# Fitting a nanobody to a putative phage tail assembly chaperone

Our target is a putative phage tail assembly chaperone from Alteromonadales, possibly just one domain of it. The site is mostly helical, with hydrophobic side chains beside a run of acidic ones, and a short stretch of strand.

Target sequence: MAFEKKIKLEILGTDFEFTVSGAAYDKLQTELVKPKPKHKQAFTNFLTGVVNDKQRNDLIEIVKKPGAPFEIANALIEEYQDDLDIVVKK

Starting nanobody: QVQLAESGGGLVQPGGSLRLSCSASGGVDRASSEGWYRQAPGKQRELVASIFPRINGVTNYADSVKGRFTISRDNVEKRVYLEMNNLKPEDTAVYYCNAREKRVSYWGQGTQVTVSS

The predicted pose of the binder on its target:
Amino acid sequence: MAFEKKIKLEILGTDFEFTVSGAAYDKLQTELVKPKPKHKQAFTNFLTGVVNDKQRNDLIEIVKKPGAPFEIANALIEEYQDDLDIVVKK
Amino acid sequence: QVQLAESGGGLVQPGGSLRLSCSASGGVDRASSEGWYRQAPGKQRELVASIFPRINGVTNYADSVKGRFTISRDNVEKRVYLEMNNLKPEDTAVYYCNAREKRVSYWGQGTQVTVSS
Repeated sequence: MAFEKKIKLEILGTDFEFTVSGAAYDKLQTELVKPKPKHKQAFTNFLTGVVNDKQRNDLIEIVKKPGAPFEIANALIEEYQDDLDIVVKK
Repeated sequence: QVQLAESGGGLVQPGGSLRLSCSASGGVDRASSEGWYRQAPGKQRELVASIFPRINGVTNYADSVKGRFTISRDNVEKRVYLEMNNLKPEDTAVYYCNAREKRVSYWGQGTQVTVSS
């Protein structure tokens, strides 16, 4: 089971590289279930925490766009979760 | 091929309510995101509301509609709704539903919402 995955996304014509660890994923999930969640901040912290260090400032400008932190995080989680192959046995 | 269809638009007085519905032919059963966008004449299409099933069902709203609009999904009927309350003239636009599944985005043809006396 992969706990860390390197994912590349093209965002506004530029390739961004992210390294998503199980710890980063779990931290995001914990933030999302809090009673008063700050969703935009949680997604932004997740993205800036897992993006290639050299690209962090460029990403910070992009996530200021309305909806961007949600859509980018959603795309990353989609790629991260695809490594799971779960079959229900009867 | 997946096709999205909006319904529920129409003419309504300021302060009124409408409920938009979006259905998918060809099946969008496991969308990673679903949402509503709108476009007024001469303006760019803007986000109204989104829902993200794969990240705990989190919703996001444009500041201009927070507290007045609610996005929801009926998993049994495979429909996405936008409840619009306390409608204002500036809400007048064509409303489009959008869904993302398997990394592909699908768009509906749009439904007109007009808020006028």

Numbering is sequential along each chain, not by an antibody scheme. Every structure and binding outcome here is computed, and none is measured. Each variant makes substitutions in the parent, our best nanobody so far. Target residues are always flagged as such.

## 1. Ser33Asn and Val58Leu

Ser33 in CDR1 grazes target Asn74, while Val58 in CDR2 rests against target His39, Phe43 and Phe70. Set against the parent, this variant is predicted to bind worse.

No reliable pose emerges. Both side chains grow, so crowding is plausible, but we cannot say which is responsible.

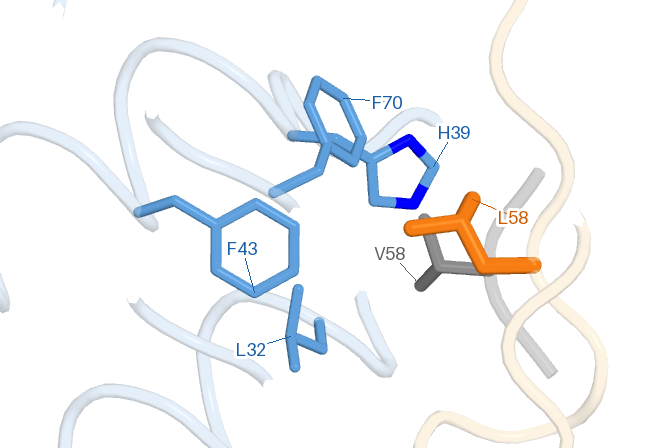
Val58Leu, with the old side chain gray, the new one orange, and target Leu32, His39, Phe43 and Phe70 blue. These views use one predicted model apiece and draw its polar contacts as dashes; a bond that most other predictions lack is treated as absent in the text.

## 2. Arg103Tyr

Arg103 in CDR3 forms salt bridges with target Glu79 and Asp82, and a backbone hydrogen bond to target Glu78. The takeaway for Arg103Tyr is that predicted binding deteriorates.

The complex cannot be placed with confidence. Lost charge or an awkward ring could be the cause.

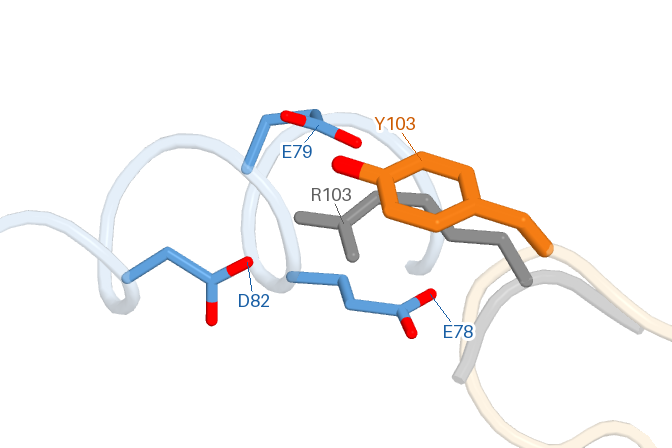
Arg103Tyr laid onto the parent's pose, with target Glu78, Glu79 and Asp82.

## 3. Arg103Gly

Now the same salt-bridging side chain goes altogether. Basically, Arg103Gly leaves predicted binding about where it was, and the parent stays.

Gly103 only brushes target Glu78, and Arg100 loses its salt bridge there. However, Lys102 gains a backbone hydrogen bond to that glutamate, and Arg54 hydrogen-bonds to target Gln81. The charge at 103 seems dispensable, so tyrosine's problem may be its shape.

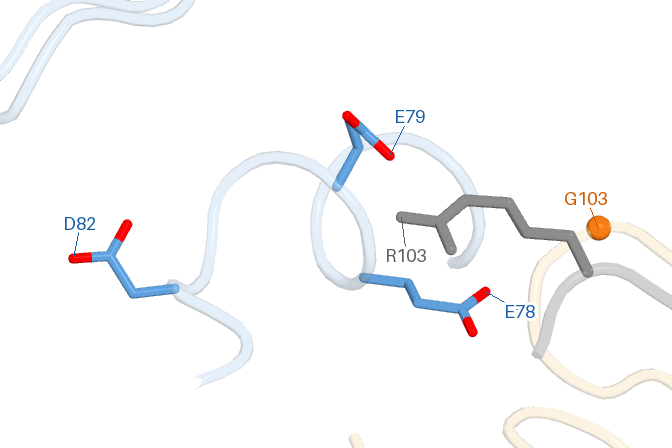
Arg103Gly with target Glu78, Glu79 and Asp82.

## 4. Phe52Leu and Ile55His

In CDR2, Phe52 lies against target Phe70, Glu71 and Asn74, and Ile55 against target Phe43, Asn74 and Ile77. Modelled engagement of the target wanes in this variant.

We get no dependable pose. Leucine may cover less surface than the ring, or polar histidine may suit the hydrophobic patch poorly.

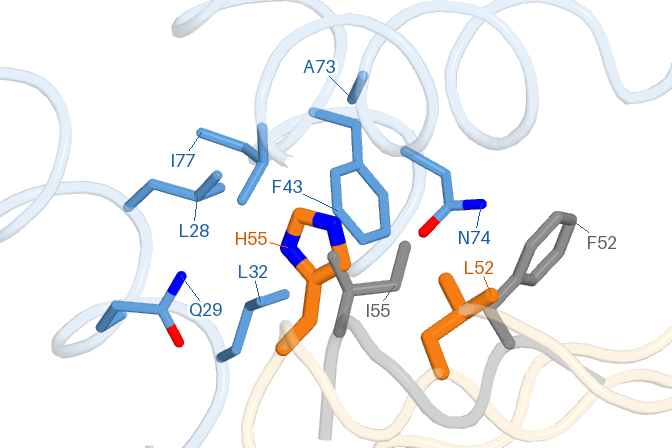
Ile55His and Phe52Leu, with target residues including Phe43, Asn74 and Ile77.

## 5. Phe52Tyr and Ile55Leu

We stay with those two residues, which flank target Asn74. With Phe52Tyr and Ile55Leu, predicted affinity improves, and this becomes the parent.

Both keep their packing partners, and Tyr52 adds a hydrogen bond to target Glu71. Nearby, Arg54 gains target Glu78 and Gln81, and Asn56 meets target Leu32. The loop may sit better, though neither substitution can take sole credit.

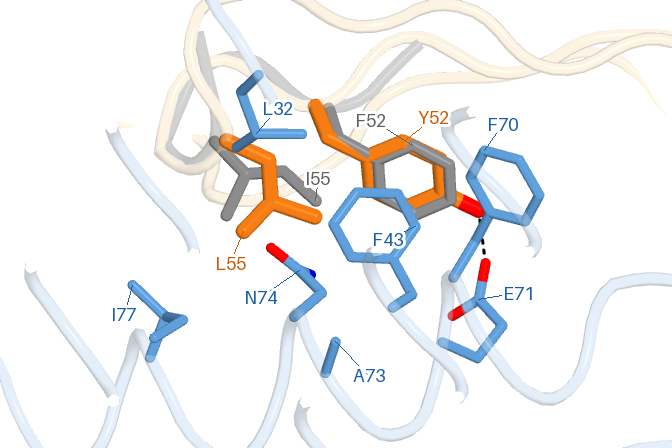
Ile55Leu and Phe52Tyr, with target residues including Phe43, Phe70, Glu71 and Asn74.

## 6. Tyr52Lys and Asn56Leu

Tyr52 covers target Phe70, Glu71 and Asn74, and its CDR2 neighbour Asn56 touches target Leu32. Where these substitutions are made, computed affinity falls steeply.

There is no trustworthy pose. Lysine could in principle pair with target Glu71, but a flexible chain is probably a poor replacement for a ring. Leu56 may also contribute.

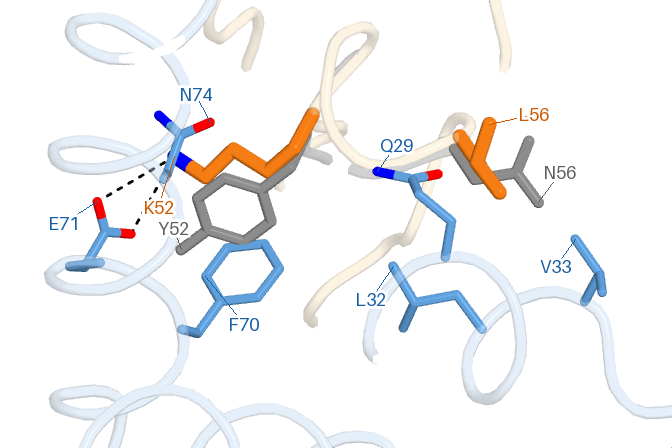
Tyr52Lys and Asn56Leu, with target residues including Leu32, Phe70, Glu71 and Asn74.

## 7. Tyr52Phe and Glu101Ile

Tyr52 hydrogen-bonds to target Glu71, whereas Glu101 in CDR3 has no stable contact. Compared with the parent, the variant is predicted to bind better, so both substitutions go forward.

Phe52 keeps the packing without the hydrogen bond, Ile101 finds no steady partner, and Ser32 loses its backbone bond to target Asn74. These contacts don't explain the gain. Removing a negative charge near an acidic site is one possibility.

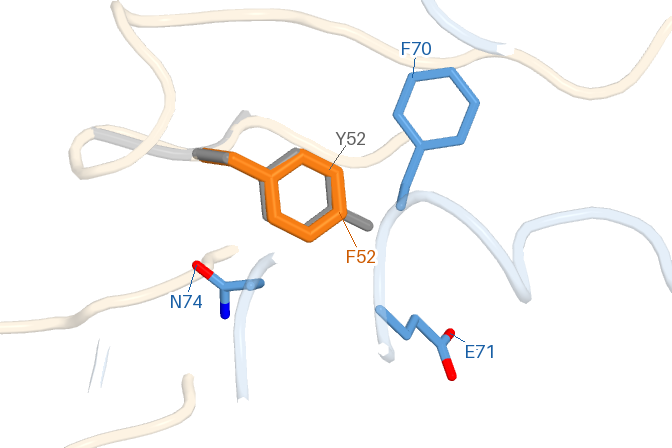
Tyr52Phe with target Phe70, Glu71 and Asn74.

## 8. Ala31Ile and Pro53Leu

Neither Ala31 in CDR1 nor Pro53 in CDR2 touches the target consistently. The takeaway here is that predicted binding improves, giving us a new parent.

Ile31 still lacks steady contact, and Leu53 just grazes target Asn74. Yet Ser32 and Arg54 both gain backbone hydrogen bonds to that asparagine, while Leu55, Arg100 and Arg103 each shed a contact. Replacing proline might free the backbone to settle, but Ile31 could matter too.

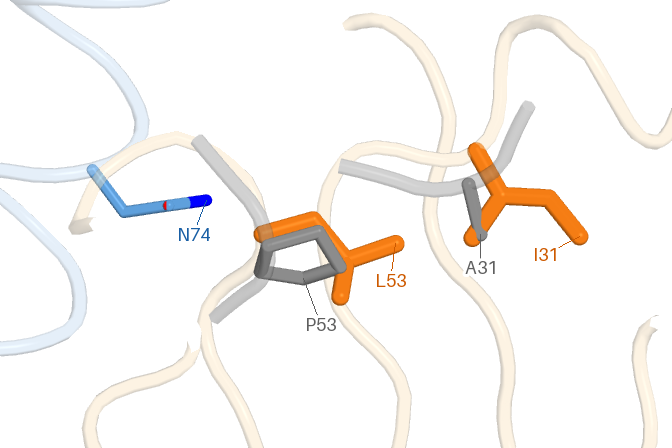
Pro53Leu and Ala31Ile with target Asn74.

## 9. Arg54Leu

Arg54 in CDR2 lies along target Asn74, Ile77 and Glu78, with hydrogen bonds to target Asn74 and Gln81. Basically, Arg54Leu pushes predicted binding downward.

Leucine still meets target Ile77 and Glu78, but both hydrogen bonds disappear. Ser32 also lets go of target Glu78, and the CDR3 contacts rearrange. Arginine's reach and polar tip probably matter here.

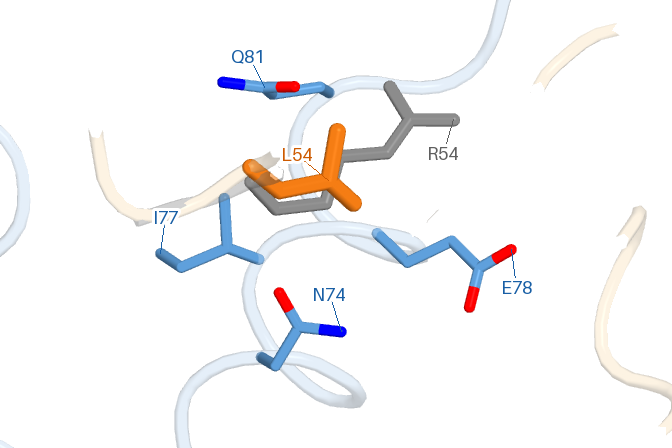
Arg54Leu with target Asn74, Ile77, Glu78 and Gln81.

## 10. Leu53Pro and Leu55Ile

Both positions return to their starting residues. Leu53 skims target Asn74, while Leu55 nestles among target Leu32, Phe43, Phe70, Ala73 and Asn74. Modelled engagement wanes sharply.

No convincing pose remains. Rigid proline or beta-branched isoleucine may keep CDR2 from adopting the parent's fit.

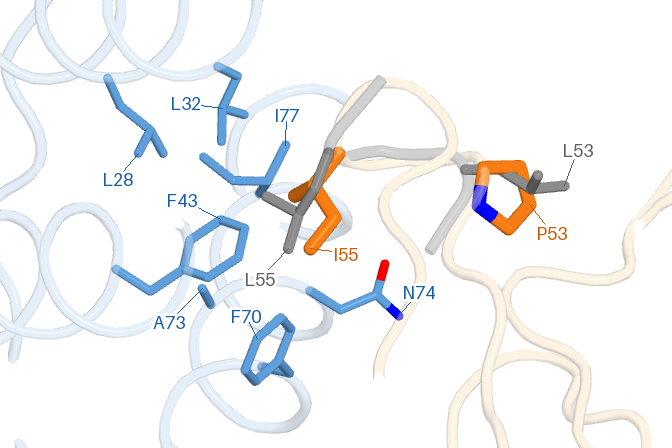
Leu55Ile and Leu53Pro, with target residues including Leu32, Phe43, Phe70 and Asn74.

## 11. Arg30Lys and Leu53Val

Arg30 in CDR1 only brushes target Glu78, as Leu53 does target Asn74. With Arg30Lys and Leu53Val, predicted affinity worsens greatly.

Those light contacts persist. Lys102 gains packing against target Glu78, but Asn56 leaves target Leu32, and Arg103 loses a hydrogen bond to the backbone of target Glu10. This hardly explains so large a drop, though altered loop shape might.

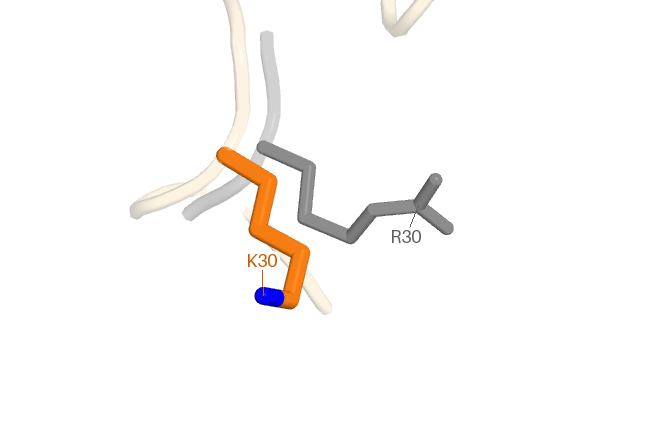
Arg30Lys, with no target residue close enough to draw.

## 12. Ser33Ala

Back in CDR1, Ser33 sits just within reach of target Asn74. Where Ser33Ala is made, expected affinity is roughly preserved, and we keep the parent.

Alanine makes the same glancing contact, suggesting that the hydroxyl contributes little.

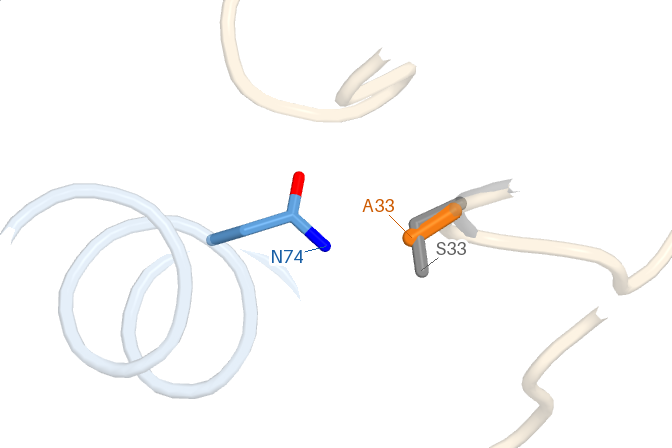
Ser33Ala with target Asn74.

## 13. Arg100Lys

In the current parent, Arg100 in CDR3 forms a salt bridge with target Glu71. Weighed against that parent, Arg100Lys is predicted to bind better, and we carry it forward.

Lysine makes the same bridge, so the contacts leave the gain unexplained. Its smaller charged tip may fit more easily.

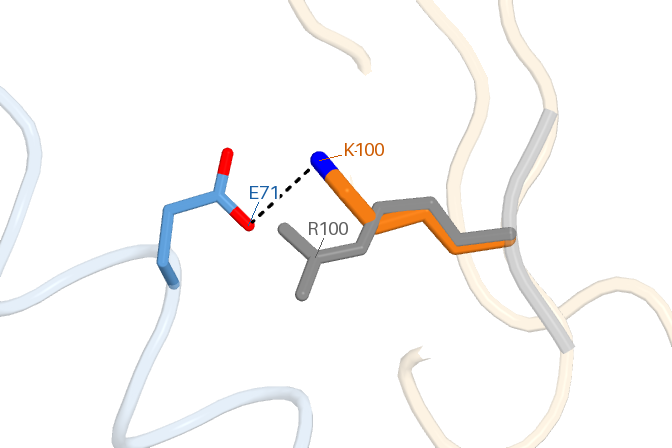
Arg100Lys with target Glu71.

## 14. Phe52Trp and Lys102Tyr

Phe52 sits against target Phe70, Glu71 and Asn74. Lys102 in CDR3 has a salt bridge to target Asp82 and a backbone hydrogen bond to target Glu78. The takeaway for this pair is that predicted binding deteriorates severely.

Without a reliable pose, we can only suspect an oversized ring, a lost charge pair, or both.

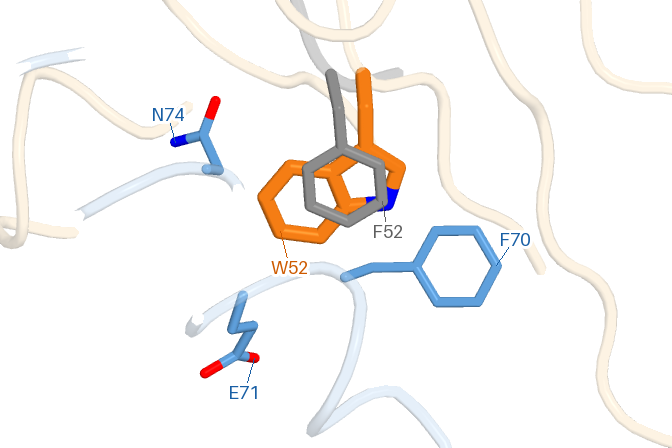
Phe52Trp with target Phe70, Glu71 and Asn74.

## 15. Phe52Glu

This time only Phe52 changes, the ring lying on target Phe70, Glu71 and Asn74. Basically, Phe52Glu pushes computed binding far downward.

The pose becomes uncertain. Glutamate probably sacrifices aromatic packing while bringing a repelling charge toward target Glu71.

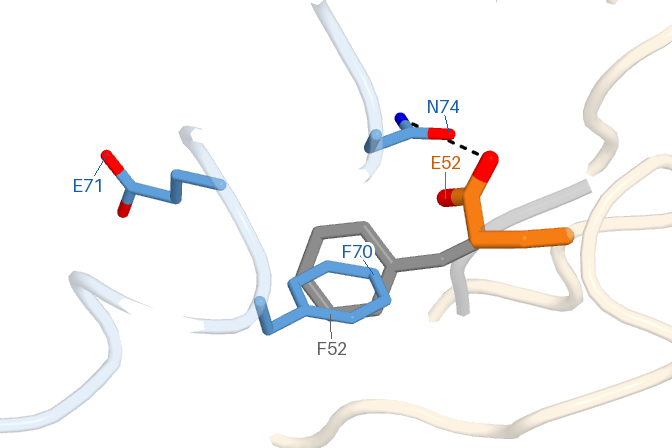
Phe52Glu with target Phe70, Glu71 and Asn74.

## 16. Asn56Trp and Thr59Met

In CDR2, Asn56 leans on target Leu32, and Thr59 grazes target Phe70. Predicted engagement by this variant wanes, so the parent stands.

Trp56 spreads across target Tyr25, Gln29 and Leu32, and Met59 brushes target His39 and Phe70. Arg54 gains a salt bridge to target Glu78 but loses its bond to target Gln81, while Ser32 releases that glutamate. The extra packing may come at the expense of a better polar arrangement.

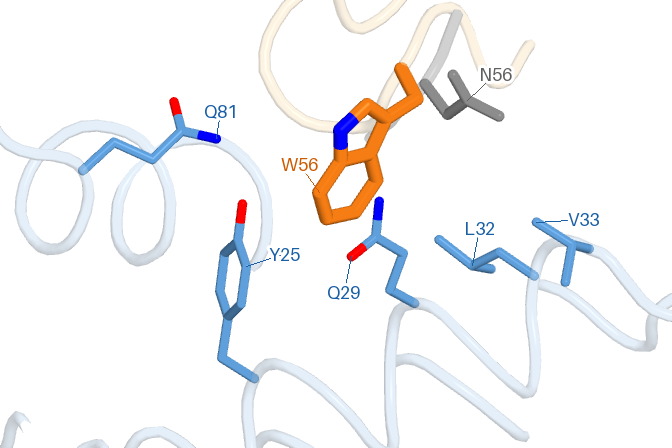
Asn56Trp, with target residues including Tyr25, Gln29 and Leu32.

## What this target wants

Our best design is variant 13, predicted to bind far better than the start. It carries Ala31Ile, Pro53Leu, Ile55Leu, Arg100Lys and Glu101Ile.

Final nanobody: QVQLAESGGGLVQPGGSLRLSCSASGGVDRISSEGWYRQAPGKQRELVASIFLRLNGVTNYADSVKGRFTISRDNVEKRVYLEMNNLKPEDTAVYYCNAKIKRVSYWGQGTQVTVSS

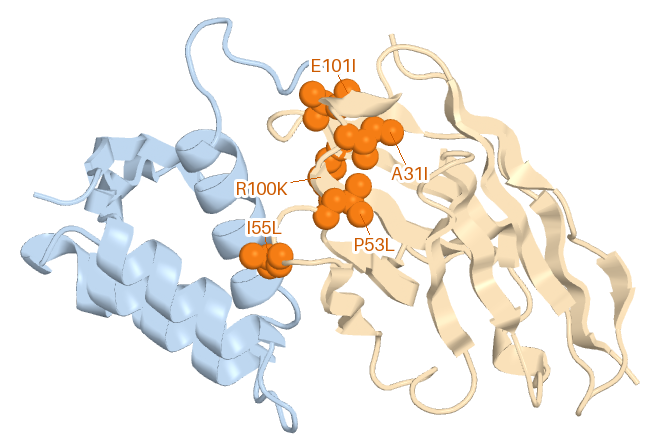
The final complex, with the target pale blue, the nanobody pale orange, and side chains that differ from the start as orange spheres.

The predictions favor a hydrophobic centre built from CDR2: a phenylalanine-sized ring at 52 against target Phe70, leucine at 55 reaching target Leu32 and Phe43, and compact valine at 58 beside target His39.

Around that centre, they favor polar partners. Ser32 and Arg54 make backbone hydrogen bonds to target Asn74, and also bond to target Glu78 and Gln81, respectively. Lys100 and Lys102 pair with target Glu71 and Asp82. Leucine at 53 and isoleucines at 31 and 101 accompany gains despite little contact, though none is tested alone.

They disfavor acid at 52, leucine at 54 and tyrosine at 103. Less certainly, because the substitutions come in pairs, they argue against leucine, lysine or tryptophan at 52, proline or valine at 53, and extra bulk at 56 or 58.